Client: The target is a NUDIX hydrolase from Paenibacillus: MAVVRVFVRDDRDRVLLVQTRHKHMDGHYWIVPGGMIEEGEYSRDAAIREVQEETGLRITIKRLVWVEESKNDEGRIGSIYYFVAEAANGAPIVGYDPELPENGQKIIDVAYKSRDEIQRLEKVYPEIMKHDDFWAIMEADAHDPYVTRPSRGFGHD

The starting minibinder is: MIRITVERDDDDGKIRVTVEDDDDDDPVSGEVYRDDDPYSVSFESDRAYVNAFMDYGFLSVFVFFR

Folding the sequences together gives this model.
């Protein structure tokens, strides 16, 4: 199982966040866009798809910044891929999931938030965005370790 | 030593995440239901800032050393 989370930055050093309804309680939280990687999908492509679905924005992946591997409470190993990306021009638009009823829509707002705005949010995930080291990492000129290898038919081309 | 503990209580479905430093008497912990809502616990000591982030039931651990 694998998940993507995407730090989408604009030209004013803000981070794209979606406001999401809690599943089993009242209230909401802000989180970077993301979701489950689908079967047959590269993680980079999942990141692009999830941002498009949730916010309407088309993004360019700039860097894979972290990969975390862990076991869930059922003992299954899973991964979370963290990307940094930039969006083309345009304002984000709240995504709509046609498979969910109106009162089951999870995303209720989308906005770019500045560092200072994030600091003031009660619930924001990942919470490392409130820490100076996160912003230092976002500003660093680091090598992108991400690689894909295309699959091709053998012996027929 | 910095220790991160994830414990599940089968009776109420809660997951407890604890972050502690053996050199510090003030551990931090929190509880989350085992649904897919995100959750995190942050800990800061003289040696490091630690954030344990639960997302889709999977744990990420971010450590920023001083």

Consultant: Every structure and binding effect here is computed, not measured.

Client: Take D36S/P38D/F58Q/F62A. Binder D36 forms a salt bridge with target K23, and P38 touches target Y29, I31 and Y125. F58 rests against the target's M1, N72, G78 and I80, and F62 against its W66, Y82 and I128. Is predicted binding up, down or flat?

Consultant: Sharply down, with no reliable docking. Losing a charge pair and several nonpolar contacts together is probably too much. The starting design remains the current lead.

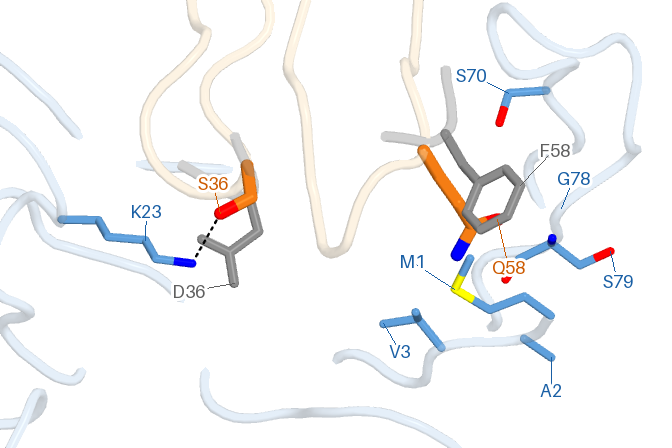
F58Q and D36S near target M1, K23 and G78, with old side chains gray, new ones orange and target residues blue. Each close-up shows one of several predicted models, with close polar atoms joined by dashes; some don't hold up in repeat predictions, and the text doesn't count them.

Client: F64 contacts target I128, H131, D133 and I137. Claim: F64Y is predicted to bind better. Agree?

Consultant: Disagree; it is predicted to bind worse. Tyrosine keeps D133 and I137 but loses I128 and H131, although binder E44 gains a hydrogen bond to H131. The added hydroxyl probably shifts the ring within this partly nonpolar site.

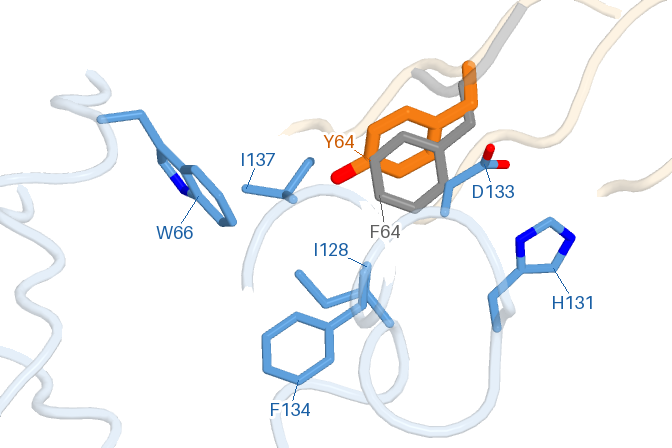
F64Y beside target I128, H131, D133 and I137.

Client: In I4V/D37E/S42V/F58L, I4 has no lasting contact, D37 hydrogen-bonds to target H22 and the K23 backbone, S42 hydrogen-bonds to target E127, and F58 lies by target M1, N72, G78 and I80. Would it beat the current lead?

Consultant: Most likely, yes, and all four substitutions carry forward. E37 keeps those bonds and adds one to the target's H24 backbone, plausibly through its longer reach. V42 simply touches E127, and L58 keeps all but N72. No substitution can be credited alone.

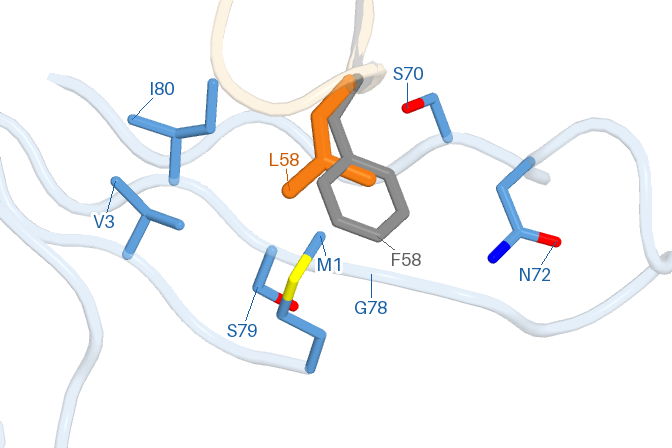
F58L among target M1, N72, G78 and I80.

Client: With D35Y/E37K/D55Q/F62W, D35 has no regular partner, E37 holds the target's H22–H24 loop, D55 pairs with target R5, and F62 meets target W66, Y82 and I128. Is modelled binding tighter?

Consultant: No, far weaker, and no dependable complex emerges. Reversing E37's charge, neutralizing D55 and enlarging F62 could each contribute.

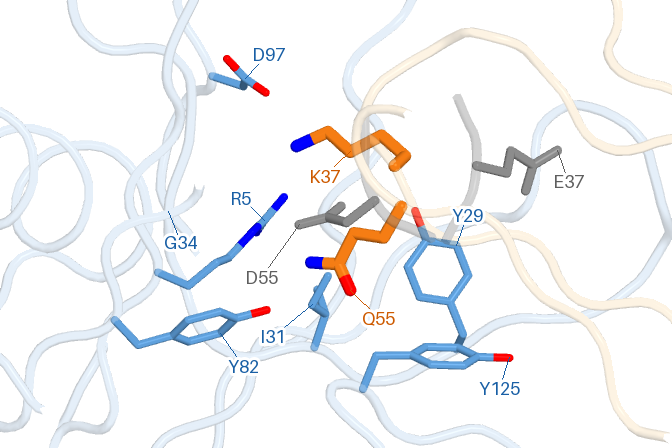
E37K and D55Q, with target R5, Y29, I31 and Y125.

Client: Consider Y33E/D35V/V42A/F62L. Y33 touches target M25, D35 nothing consistently, V42 target E127, and F62 the target's W66 patch. Up, down or flat?

Consultant: Far down in the prediction, with the binder's placement unresolved. Leucine may fit that aromatic patch less well than a flat ring, but the other substitutions cloud the cause.

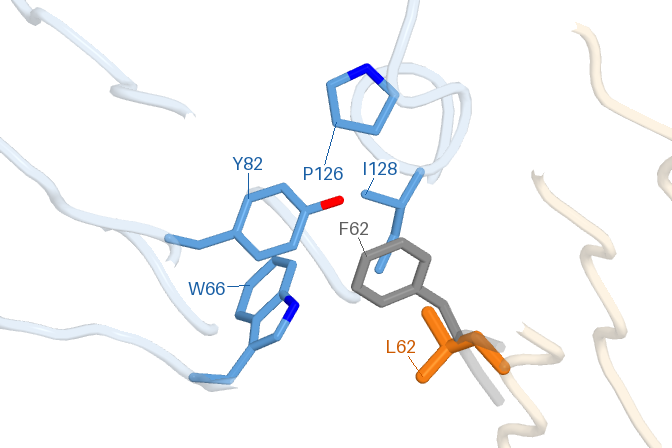
F62L facing target W66, Y82 and I128.

Client: For R8A/P38A/L58Y/L59I, R8 forms a salt bridge with target D73, P38 touches target Y29, I31 and Y125, L58 touches target M1, G78 and I80, and L59's backbone bonds to target S70. Claim: it binds better. Agree?

Consultant: Disagree; predicted binding is much worse. Y58 gains a hydrogen bond to target N72, and I59 keeps the backbone bond. But A8 loses the salt bridge, A38 retains only Y125, and binder E37 loses its bond to target H22. Those losses probably outweigh the gains.

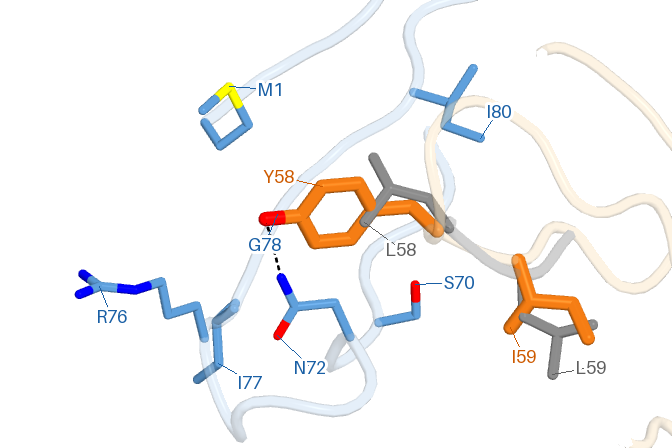
L58Y and L59I near target M1, S70, N72 and I80.

Client: In Y33D/E44G/L58A/F62Y, Y33 meets target M25, E44 grazes target H131, L58 covers target I80, and F62 sits against the target's W66 patch. Would this outdo the current lead?

Consultant: Probably not; it is predicted to fall far short, without a credible binding position. Alanine offers less nonpolar surface, tyrosine adds a hydroxyl to bury, and glycine may loosen its strand.

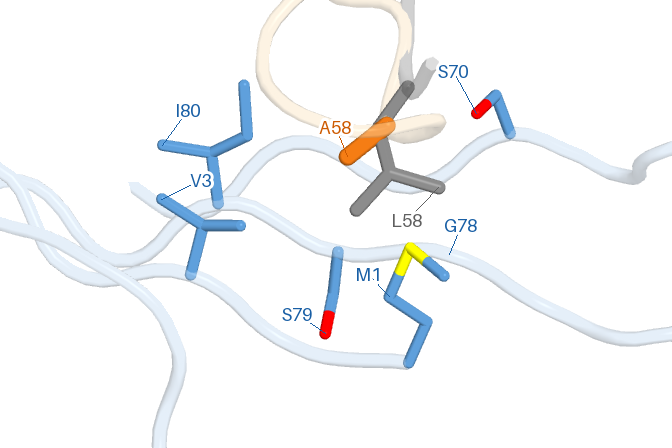
L58A near target M1, G78 and I80.

Client: Take R34D/A48V/Y56E/F65E. R34 pairs with target D73, A48 has no stable contact, Y56 lies against target V3, G35 and M36, and F65 brushes target D133. Does it bind more tightly?

Consultant: Yes, in the model, and it becomes the current lead. The substituted residues' contacts don't explain why: D34 puts a like charge near D73, and E56 keeps only V3. Gains elsewhere may compensate, as binder R8 bonds to the target's K71 backbone and binder L58 reaches V3.

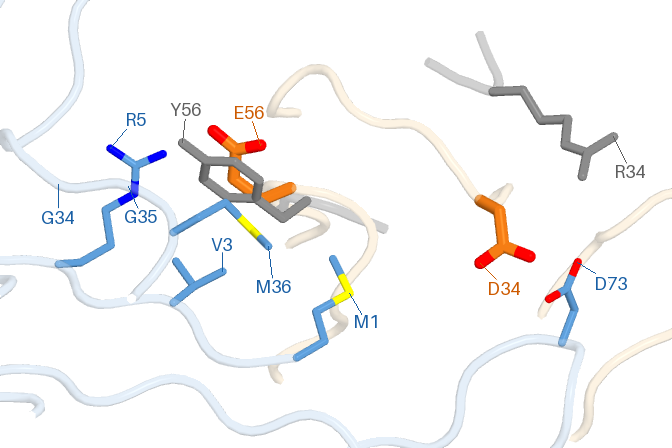
Y56E and R34D near target V3, M36 and D73.

Client: In R3Y/V6T/L59Q/F62H, R3 has no steady partner, V6 skims target R149 and G155, L59's backbone bonds to target S70, and F62 touches target W66, Y82, I128 and T148. Up, down or flat?

Consultant: Predicted binding is steeply down, and the docking is uncertain. Histidine may be too polar for F62's site, though this design doesn't isolate it.

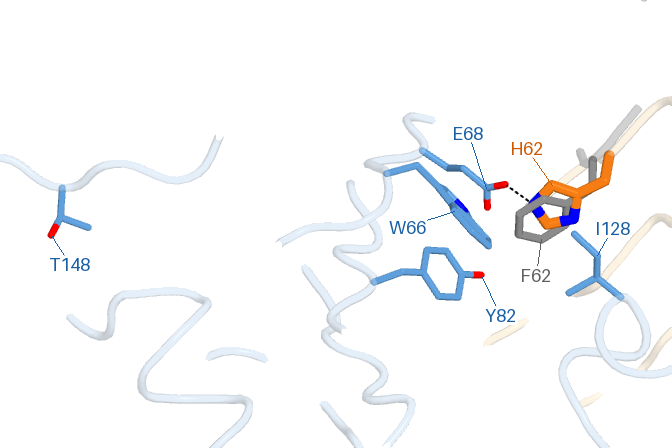
F62H among target W66, Y82, I128 and T148.

Client: With E37S/V61S/V63L/E65K, E37 grips the target's H22–H24 loop, V61 touches target R149, V63 meets target R149 and P150 and shares a backbone bond with T148, and E65 grazes target D133. Claim: it's a better binder. Agree?

Consultant: Disagree; it is modelled as far worse, with no trustworthy arrangement. Serine may be too short to replace E37, and changing both valines may disturb the binder's strand.

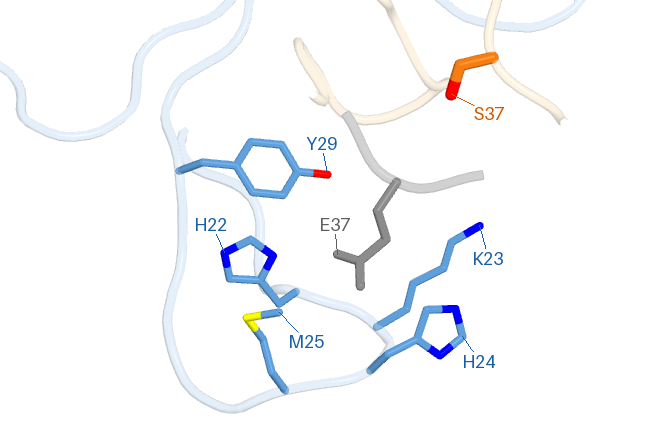
E37S near target H22, K23 and H24, with the variant overlaid on the earlier design's pose.

Client: P38 nestles against target Y29, I31 and Y125. Would P38R beat the current lead?

Consultant: Probably not; it is expected to bind less well. Arginine keeps Y29 and I31, loses Y125 and brings positive charge near target R5. Repulsion and the loss of proline's compact, rigid ring are plausible causes.

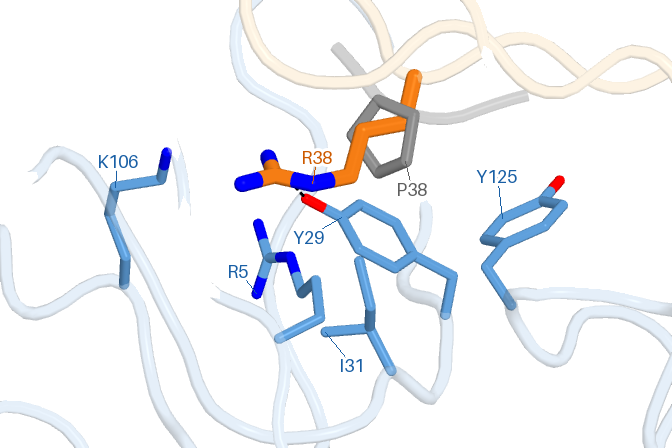
P38R near target R5, Y29, I31 and Y125.

Client: In T5Y/Y49D/V63S/E65F, T5 has no lasting contact, Y49 leans on target H131, V63 lies along target T148–P150, and E65 just reaches target D133. Is computed binding tighter?

Consultant: No, much weaker. Y5 reaches target D157 and D49 hydrogen-bonds to H131, but S63 and F65 hold nothing steadily, and binder R8 lets go of target K71–D73. The new contacts apparently cannot offset these losses.

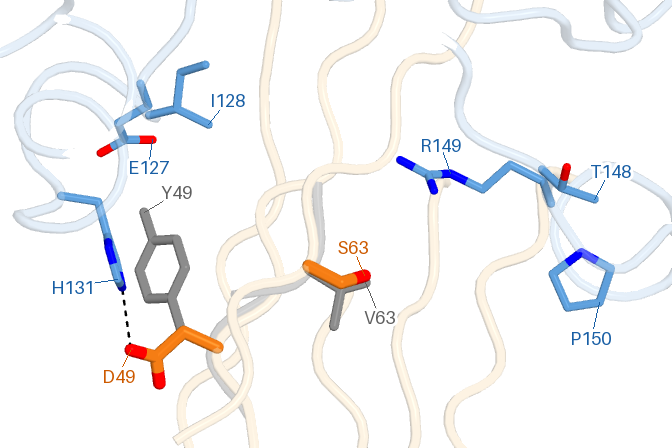
V63S and Y49D near target H131, T148, R149 and P150.

Client: D55 forms a salt bridge with target R5. For D55K, up, down or flat?

Consultant: Far down by prediction, with no convincing bound position. This substitution stands alone, so the position matters. Lysine probably turns attraction to R5 into repulsion.

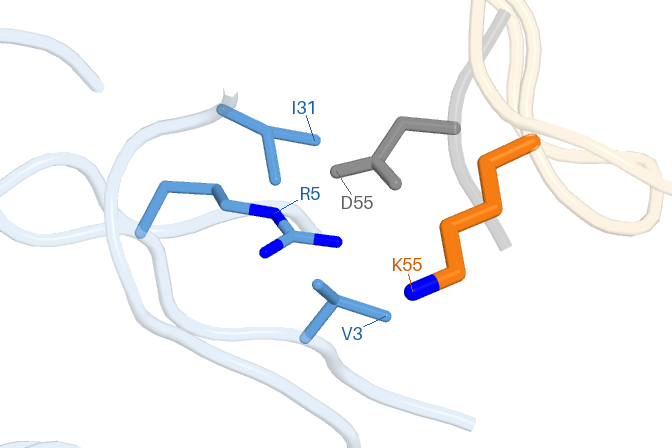
D55K near target V3, R5 and I31, with the variant overlaid on the earlier design's pose.

Client: R47 sits in a binder loop without steady target contact. Claim: R47N binds better. Agree?

Consultant: Agree, it is predicted to bind better and becomes the current lead. N47 has no steady contact either, but binder N51 gains hydrogen bonds to the backbone of target E127 and I128, and binder V42 regains contact with E127. The effect looks indirect, perhaps through the loop's shape.

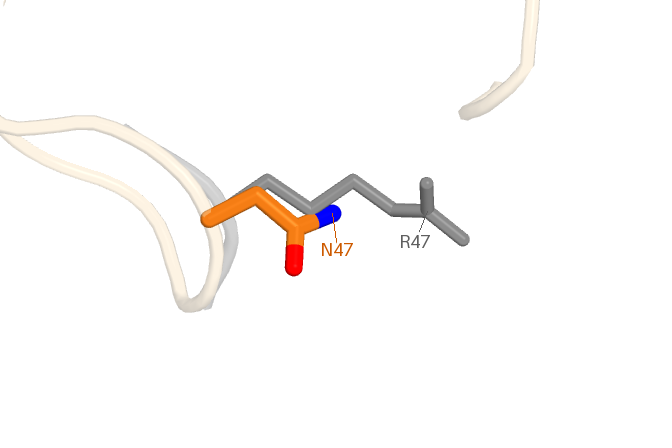
R47N, with no target residue close enough to draw.

Client: In Y49F/N51T/E56Y/E65F, Y49 touches target H131, N51 bonds to the target's E127 and I128 backbone, E56 touches target V3, and E65 brushes target D133. Would it overtake the current lead?

Consultant: Probably not; it falls far short in the model. F49 keeps H131 and Y56 recovers target G35 and M36, but the binder shifts. T51 loses the backbone bonds, and binder S40 loses its bond to E127. That polar network may matter more than added aromatic contact.

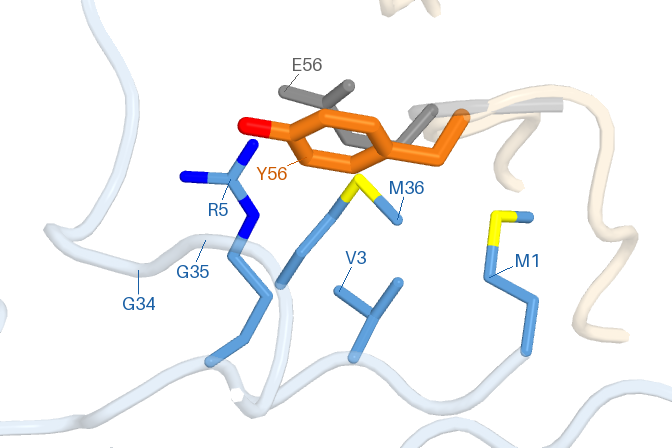
E56Y near target V3, G35 and M36.

Client: With E37S/V63K/F64L/E65K, E37 holds the target's H22–H24 loop, V63 now only skims target T148 and R149, F64 contacts target W66, I128, H131, D133 and I137, and E65 grazes D133. Does it bind more tightly?

Consultant: No; predicted binding is far weaker. S37 abandons the loop, L64 loses W66 and I137, K63 has no regular partner, and K65 still only grazes D133. The shorter side chains at 37 and 64 probably cannot span their sites.

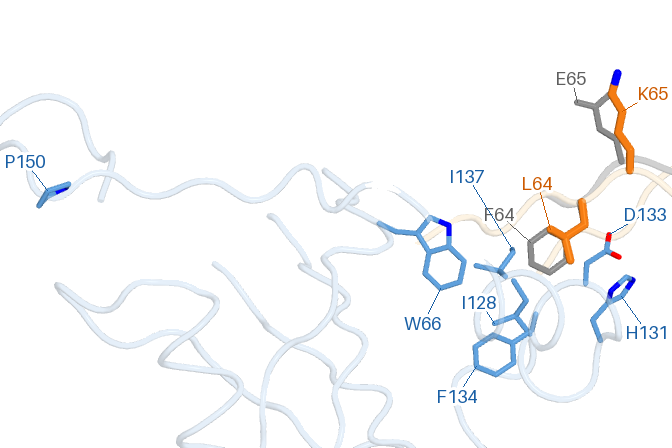
F64L and E65K near target W66, I128, D133 and I137.

Client: For D36S/P38A/V41A/V63A, D36 touches target K23 and H24, and P38 target Y29 and Y125. V41 lightly meets target E127, and V63 target T148 and R149. Up, down or flat?

Consultant: Strongly down, as computed. S36 loses its contacts and A38 loses Y125, although A63 makes a backbone bond with T148. Trimming the binder's loop probably weakens its hold, and alanines may support its strands less well than valines.

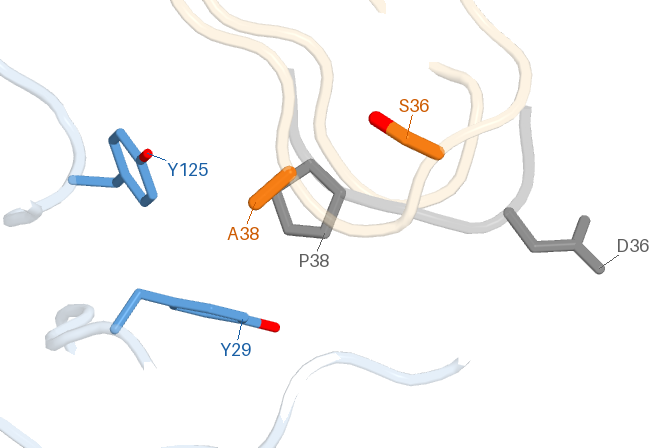
D36S and P38A near target Y29 and Y125, with the old binder overlaid on the new pose.

Client: In E37N/S40W/Y49F/E56W, E37 bonds to the target's H22–H24 loop, S40 touches target Y125 and bonds to E127, Y49 meets target H131, and E56 meets target V3. Claim: this binds better. Agree?

Consultant: Disagree; it is predicted to be far worse, with no settled docking. Asparagine is shorter and uncharged, and tryptophan may crowd S40's site, but the cause is unresolved.

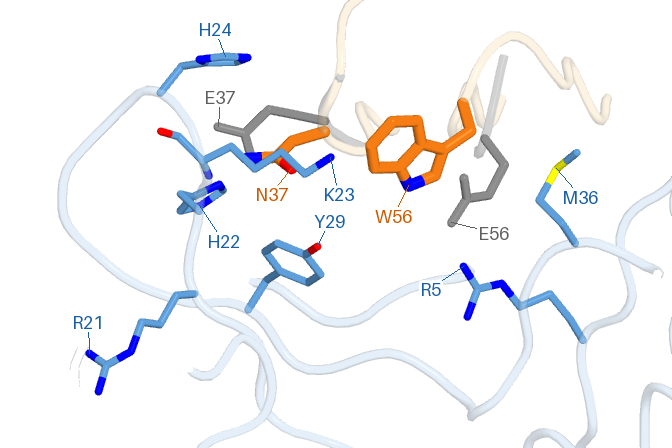
E37N and E56W near target R5, H22, K23 and M36, with the variant overlaid on the earlier design's pose.

Client: Which design is best overall?

Consultant: The one carrying I4V/R34D/D37E/S42V/R47N/A48V/Y56E/F58L/F65E. It is predicted to bind far better than the start, with a confidently modelled interface. Its sequence is: MIRVTVERDDDDGKIRVTVEDDDDDDPVSGEVYDDDEPYSVVFESDNVYVNAFMDEGLLSVFVFER

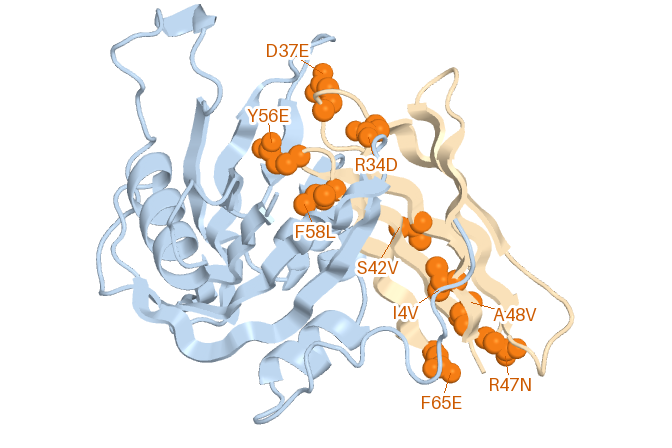
The final complex, with the target pale blue, the binder pale orange and side chains that differ from the start as orange spheres.

Client: What does this target want from a binder?

Consultant: The predictions favor a nonpolar strand with polar anchors around it. On that strand, L58 covers target M1, V3 and I80, F62 meets target W66, Y82 and I128, and F64 reaches target I128, H131 and I137. Every design replacing F62 loses reliable docking, though always with other substitutions present.

Around it, they favor acidic D55 opposite target R5, long acidic E37 at the target's H22–H24 loop, and compact P38 against target Y29 and Y125. Small polar S40 and N51 hydrogen-bond around target E127, and R8 reaches the target's K71 backbone. Away from the interface, asparagine is favored over arginine at binder position 47.

The clearest things to avoid, each isolated by a single substitution, are lysine at binder position 55, arginine at 38 and tyrosine at 64. Designs that shorten E37 or trim several contacting side chains together also fare poorly in the predictions.